A tryptophan on a leucine-rich helix is the landmark of this site on the MI domain of rabbit eukaryotic translation initiation factor 4 gamma 1. The binder was a 125-residue nanobody (VHH). Every structure and outcome here was predicted by computation, and binding was never measured.

Target sequence: ELEKKSKAIIEEYLHLNDMKEAVQCVQELASPSLLFIFVRHGIESTLERSAIARERMGQLLHQLLCAGHLSTAQYYQGLYEILELAEDMEIDIPHVWLYLAELVTPIMQEGGVPMGELFREIT

Starting nanobody: QVQLVESGGGLVQAGGSLRLSCAASGSFKKIFLHGWYRQAPGKQRELVAAILFEDIIIYADSVKGRFTISRGNAKNTVYLQMNSLSVEDTAVYYCAALVLVKSPDTGGLYLSAYWGQGTQVTVSS

A model of the two together, with the target as the first chain:
């Protein structure tokens, strides 16, 4: 159920380029503890698309984190699920590591919001 | 479980150079991101340079051409060569890593972020 809804939101976002509508649709899922599913499908769906699609998906995930709709724990869980498969994916997608770097760069450059939160917990 | 140990900071005159190093140690499976952030007084922490996924390098625009990140042969150490330093480079520099670790409770693998304690770099005019 959530997986099907997540895929639909992602496909419409990548087609229409409407960030505000995409964020609203994610909020309407009302499933904050399951958003790692959205993250995984968002990342996965852009690995065989254009660099522009990956940039836009990275921007959406970053906005969801900044607005507090997506927790860092859910982001890392979704990211790890793709990273776990990346070596196998490389057979079919030779540049998969570059594409993953493109997807995570906006979050890492903005002061490392997920990493900054973990730093605060460690200290 | 995982420690990041920085070295190489200090006081240097404008136009000078410094080289930072950061060694990762402890119990971990793989490092997916290893690099440097900095925080100047009154500013937010910002990415300086990082090596992602083995060999993809990113730099902040403000340091491109002046700073070079590299990895040692053992892959657990990164270096930041900082040339042509100016007073705007004064900050605490933090080593950071995104690491795949094994949970002691469940035995499963998960991603975790680690930070060094920071090293002061001060550039005098």
């Amino acid at each position: 159920e959530l997986e099907k809804k997540s895929k639909a939101i992602i496909e419409e976002y990548l087609h229409l380029n409407d960030m505000k509508e995409a964020v609203q649709c994610v909020q309407e899922l009302a499933s904050p503890s399951l958003l790692f599913i959205f993250v995984r499908h968002g990342i996965e769906s852009t690995l065989e698309r254009s660099a522009i699609a990956r940039e836009r998906m990275g921007q959406l995930l970053h906005q969801l984190l900044c607005a507090g709709h997506l927790s860092t724990a859910q982001y890392y869980q979704g990211l790890y699920e793709i990273l776990e498969l990346a070596e196998d994916m490389e057979i079919d997608i030779p540049h998969v590591w570059l594409y993953l770097a493109e997807l995570v760069t906006p979050i890492m450059q903005e002061g490392g919001v997920p990493m900054g939160e973990l730093f605060r917990e460690i200290t | 479980q995982v420690q990041l140990v920085e070295s190489g900071g200090g006081l240097v005159q404008a136009g000078g150079s410094l080289r930072l190093s950061c060694a990762a140690s402890g119990s971990f499976k793989k490092i997916f991101l290893h690099g440097w952030y900095r925080q100047a007084p009154g500013k937010q922490r910002e990415l300086v340079a990082a090596i992602l996924f083995e060999d993809i390098i990113i730099y902040a625009d403000s340091v491109k051409g002046r700073f070079t990140i590299s990895r040692g042969n053992a892959k657990n150490t990164v270096y930041l060569q900082m040339n042509s330093l100016s007073v705007e480079d004064t900050a605490v520099y933090y080593c950071a890593a995104l690491v795949l670790v094994k949970s002691p409770d469940t035995g499963g693998l998960y991603l975790s972020a680690y930070w060094g304690q920071g090293t002061q770099v001060t550039v005098s005019s």

Numbering runs sequentially along each chain and follows no antibody scheme. In the starting model, the nanobody's CDR2 lay against target Trp97 and Ala101, CDR1 reached Leu83 and Met108, and CDR3 covered Tyr76 and Tyr80. Each variant was compared with the parent, meaning the best design up to that point.

## Variant 1: I58K

The CDR2 mutation I58K gave a large predicted loss. Binder Ile58 had only grazed target Thr105, yet with lysine the nanobody could not be placed reliably. So faint a contact does not explain the loss, although a positive charge may be costly to accommodate there.

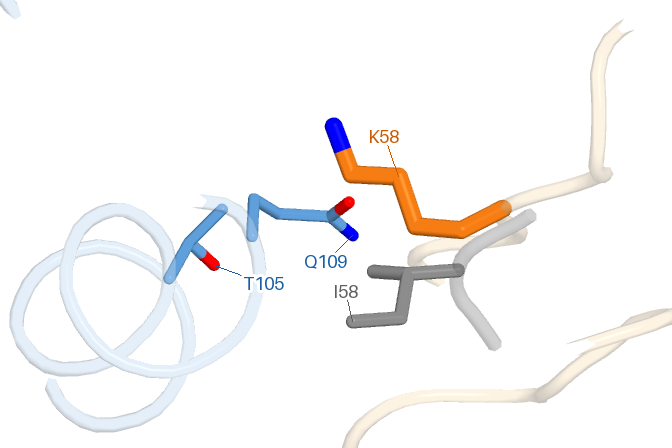
I58K beside target Thr105 and Gln109, with the old side chain in gray, the new one in orange and target residues in blue. Each close-up shows one of several predicted models, with close polar atoms joined by dashes; the text goes by what most predictions agree on, which may be fewer bonds.

## Variant 2: F53L

F53L, also in CDR2, ranked far worse than the parent. Binder Phe53 had nestled among target Leu83, Trp97, Leu100 and Ala101, while the leucine variant had no dependable pose. Leucine is still hydrophobic, so greasiness alone was apparently not enough. A ring offers a broad, flat face that a branched chain cannot reproduce.

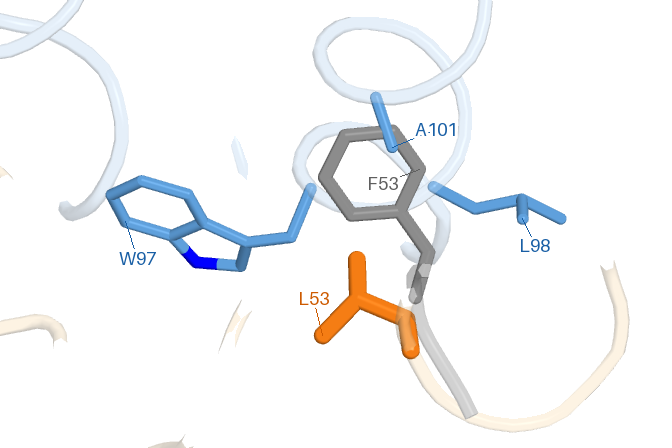
F53L with target Trp97, Leu98 and Ala101, the old binder superimposed on the new pose.

## Variant 3: I56W

I56W in CDR2 made a poorer predicted binder. Isoleucine had rested on target Trp97, Leu98 and Ala101, whereas tryptophan lay against Leu98 and Glu102 in a shifted pose. Binder Lys29 gained a salt bridge to target Glu87, but binder Phe53 lost Leu83 and Leu100. The bulky indole may have pushed the loop out of its seat.

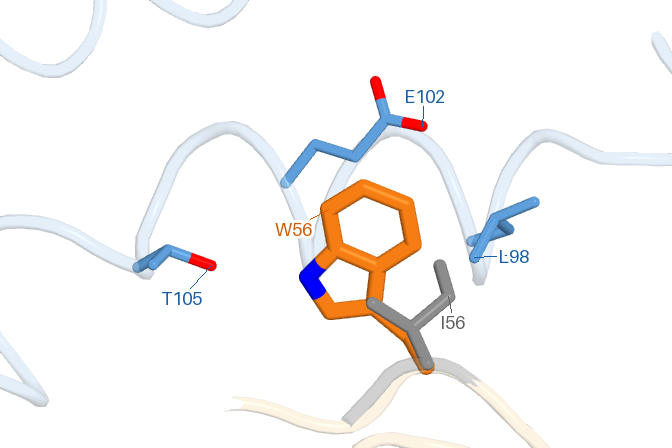
I56W with target Leu98, Glu102 and Thr105, the old binder overlaid on the new pose.

## Variant 4: F53H

F53H ranked about level with the parent and was not kept. Histidine held on to target Trp97 and picked up Leu98, giving up Leu83, Leu100 and Ala101. As the pose moved, binder Lys29 paired with target Glu87, and binder Tyr37 lost its hydrogen bond to the backbone of target Met108. Set beside leucine, this suggests that a flat ring mattered more than hydrophobicity, though the new contacts elsewhere may have compensated.

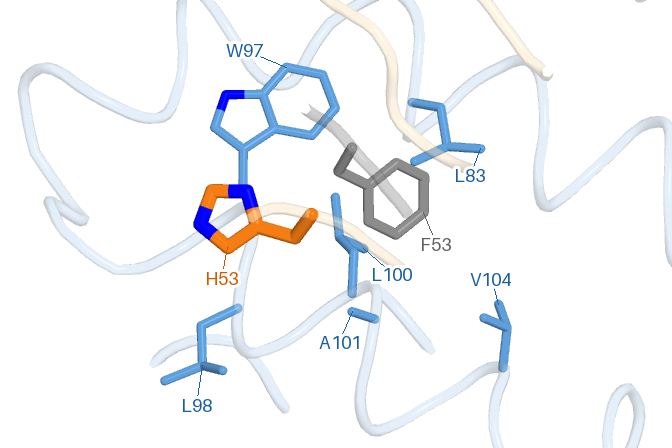
F53H among target Leu83, Trp97, Leu98, Leu100, Ala101 and Val104.

## Variant 5: I56V

I56V left predicted binding essentially unchanged, and the parent stayed. Valine touched the same target residues as isoleucine: Trp97, Leu98 and Ala101. Both side chains branch at the beta carbon, and that compact shape seemed sufficient without isoleucine's extra carbon.

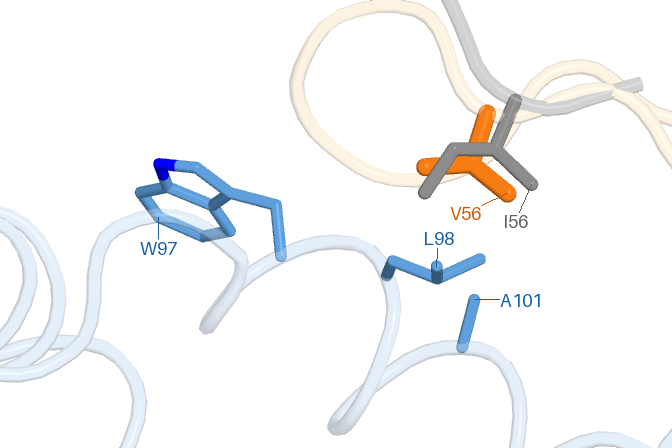
I56V against target Trp97, Leu98 and Ala101.

## Variant 6: I56F

I56F probably ranked worse, though the result was uncertain. The ring left the target's Trp97, Leu98 and Ala101 patch for Glu102 and Thr105. The pose shifted, and target Met108 lost both its contact with binder Leu33 and its hydrogen bond from Tyr37. As with tryptophan, a large aromatic appeared to fit poorly where the smaller side chains had sat.

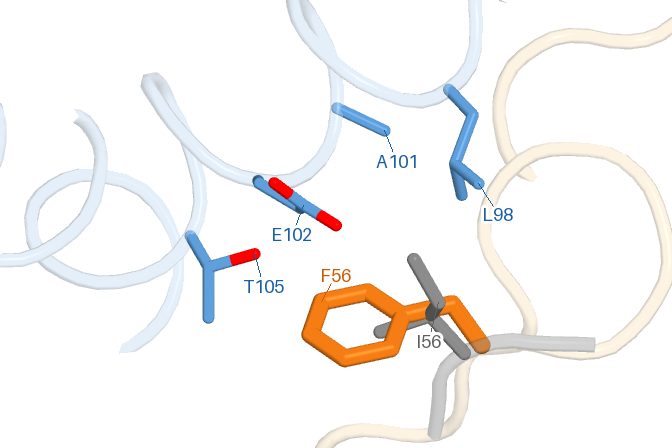
I56F with target Leu98, Ala101, Glu102 and Thr105, the old binder aligned onto the new pose.

## Variant 7: A113D

A113D in CDR3 brought a predicted gain, and this variant became the parent. Alanine had touched target Met115. In an adjusted pose, aspartate lay against target Tyr76 and hydrogen-bonded to the backbone of Gly116. Loops often leave backbone NH groups available to a carboxylate, which may account for the benefit.

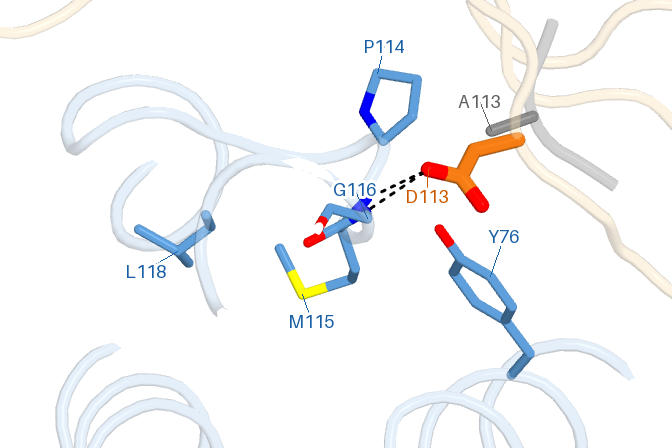
A113D near target Tyr76, Pro114, Met115, Gly116 and Leu118.

## Variant 8: I58H

With I58H the ranking hardly moved, so isoleucine stayed. Where Ile58 had brushed target Thr105 and Gln109, histidine leaned on Met108 and hydrogen-bonded to Gln109. Other contacts formed too, but binder Leu52 lost target Ala101. The position tolerated a mostly neutral polar ring far more readily than it had lysine, yet the added hydrogen bond yielded no net predicted gain.

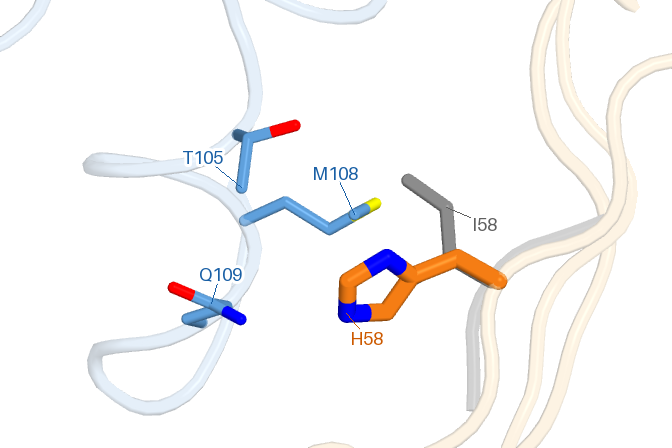
I58H beside target Thr105, Met108 and Gln109.

## Variant 9: Y114M

The CDR3 variant Y114M was predicted to bind worse. Binder Tyr114 had no consistent contact with the target, and methionine only skimmed target Phe119 and Ile122. The contacts do not explain the loss. One possibility is that tyrosine helped support the shape of CDR3 from within the nanobody.

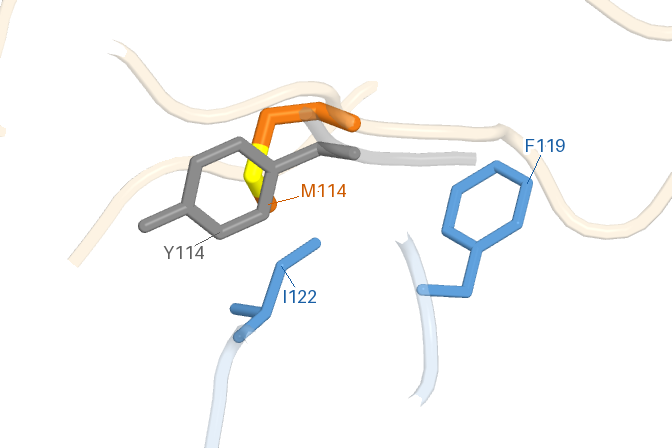
Y114M near target Phe119 and Ile122.

## Variant 10: D113F

D113F ranked better and was carried forward. Aspartate's contact with target Tyr76 and hydrogen bond to Gly116 gave way to a ring lying against Met108, Gly111 and Gly112. The pose shifted, and binder Tyr37 also settled against target Met108. Since two chemically opposite replacements each improved the ranking, the common benefit may have been reaching farther than alanine could, with the ring covering more surface.

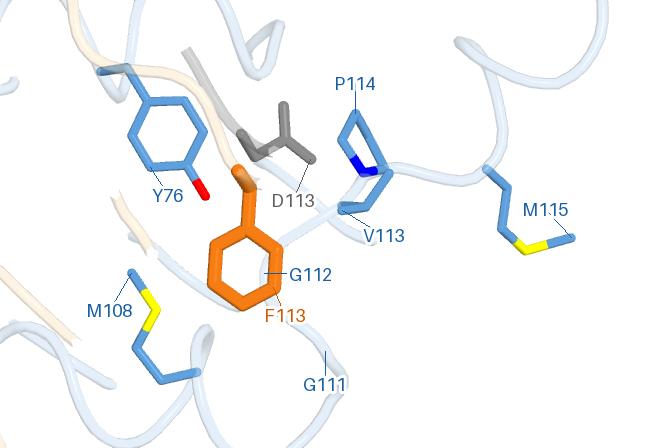
D113F with target Tyr76, Met108 and the stretch from Gly111 to Met115.

## Variant 11: F53R

F53R was expected to hurt binding badly. Arginine stayed in touch with target Trp97 and formed a salt bridge to Glu87, but abandoned Leu83, Leu100 and Ala101. In the altered pose, binder Ile56 also lost target Leu98 and Ala101. Pairing charges seemed a poor trade for filling this nonpolar pocket, even with binder Lys30 reaching Glu87 as well.

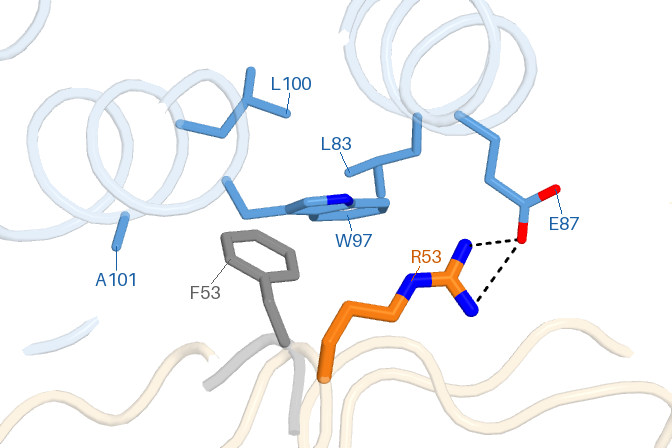
F53R among target Leu83, Glu87, Trp97, Leu100 and Ala101.

## Variant 12: I56V

I56V, now on the Phe113 parent, again ranked about the same and was not retained. Valine preserved the contacts with target Trp97, Leu98 and Ala101. Elsewhere, binder Ser112 gained a hydrogen bond to target Glu121, while binder Glu54 approached the like-charged target Glu87, changes that may have offset each other.

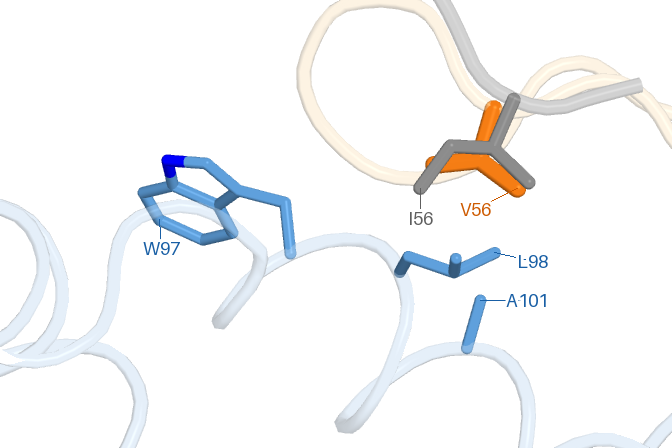
I56V alongside target Trp97, Leu98 and Ala101.

## Variant 13: L33I

L33I in CDR1 produced a slight predicted gain and joined the parent. Both isomers touched target Met108, and binder Leu47 in the framework now reached that methionine too. Moving the branch point toward the backbone may have let the neighboring side chains fit a little more snugly around it.

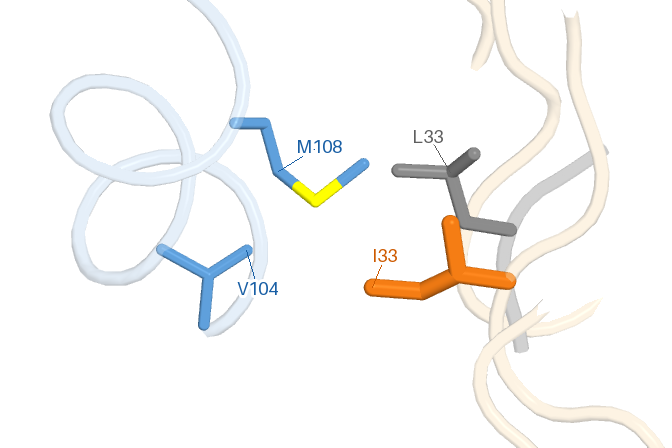
L33I beside target Val104 and Met108.

## Variant 14: L52I

The same swap in CDR2, L52I, ranked worse. Isoleucine kept leucine's contact with target Ala101 and added Met108, so the direct contacts offer no clear cause. Beta branching might have strained the loop next to binder Phe53. Binder Arg45 also drew near target Arg120, a possible source of repulsion.

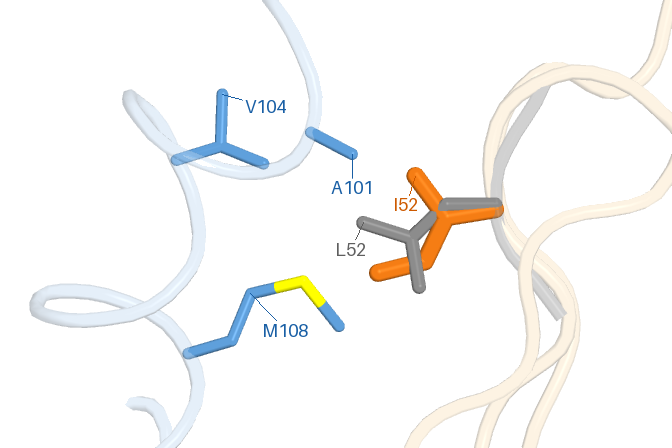
L52I with target Ala101, Val104 and Met108.

## Variant 15: F53T

F53T was a far poorer predicted binder. No trustworthy pose emerged to replace the one in which phenylalanine met target Leu83, Trp97, Leu100 and Ala101. Small, polar and lacking a ring, threonine presumably could not span that pocket.

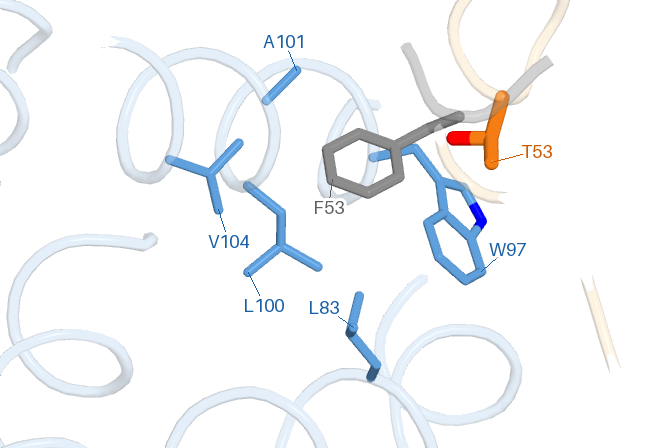
F53T among target Leu83, Trp97, Leu100, Ala101 and Val104.

## Variant 16: F32Y

F32Y in CDR1 was neutral in the predictions, and phenylalanine remained. Either ring rested on target Leu83, suggesting room for the hydroxyl but little use for it. Binder Arg45 gained a salt bridge to target Glu117, while binder Leu47 and Phe113 lost target Met108 and Tyr76, respectively.

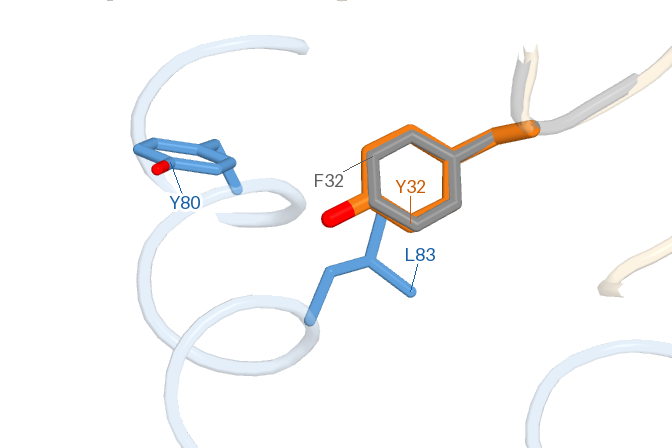
F32Y next to target Tyr80 and Leu83.

## Variant 17: L98I

L98I in the nanobody's CDR3 caused a large predicted loss. Binder Leu98 had pressed against target Tyr76, and with isoleucine the complex could not be modelled with confidence. The two residues are the same size, so shape is the likelier cause, acting either on that contact or on the base of the loop.

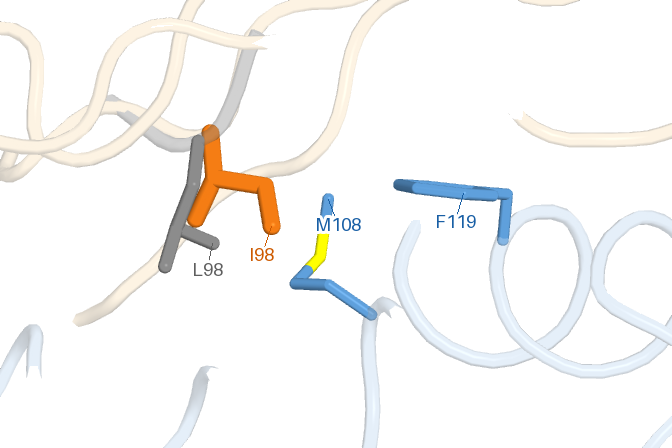
L98I with target Met108 and Phe119, the old binder superimposed on the new pose.

## The best-ranked design

Variant 13, carrying L33I and A113F relative to the start, was the best overall. It ranked far better than the starting nanobody, and its interface was predicted with confidence.

Final sequence: QVQLVESGGGLVQAGGSLRLSCAASGSFKKIFIHGWYRQAPGKQRELVAAILFEDIIIYADSVKGRFTISRGNAKNTVYLQMNSLSVEDTAVYYCAALVLVKSPDTGGLYLSFYWGQGTQVTVSS

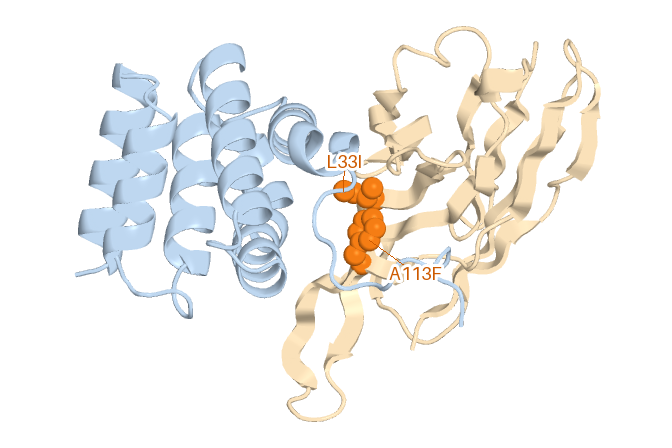
The whole final complex, with the target in pale blue, the binder in pale orange and the side chains that differ from the start as orange spheres.

## What the predictions favored

The predictions favored a broad, mostly nonpolar binder face. In CDR2, that meant an aromatic ring at 53, with phenylalanine filling the pocket beside target Trp97 and histidine tolerated in a different pose. Position 56 suited a compact isoleucine or valine, and 52 preferred leucine. In CDR1, phenylalanine or tyrosine at 32 covered target Leu83, and isoleucine at 33 had a slight edge against Met108.

In CDR3, leucine at 98 and phenylalanine at 113 were favored. Both touched target Tyr76 in the final model, so the ring's exact partners varied between models. Binder Leu100, Leu109 and Leu111 gathered around target Tyr80, and framework Tyr37 hydrogen-bonded to the backbone of target Met108, although these positions were never varied.

The changes to avoid were leucine, threonine or arginine at binder position 53, large aromatics at 56, lysine at 58 and methionine in place of Tyr114. Even exchanging leucine for isoleucine was predicted to hurt at 52 and to hurt greatly at 98, so side-chain shape deserves as much care as hydrophobicity on this surface.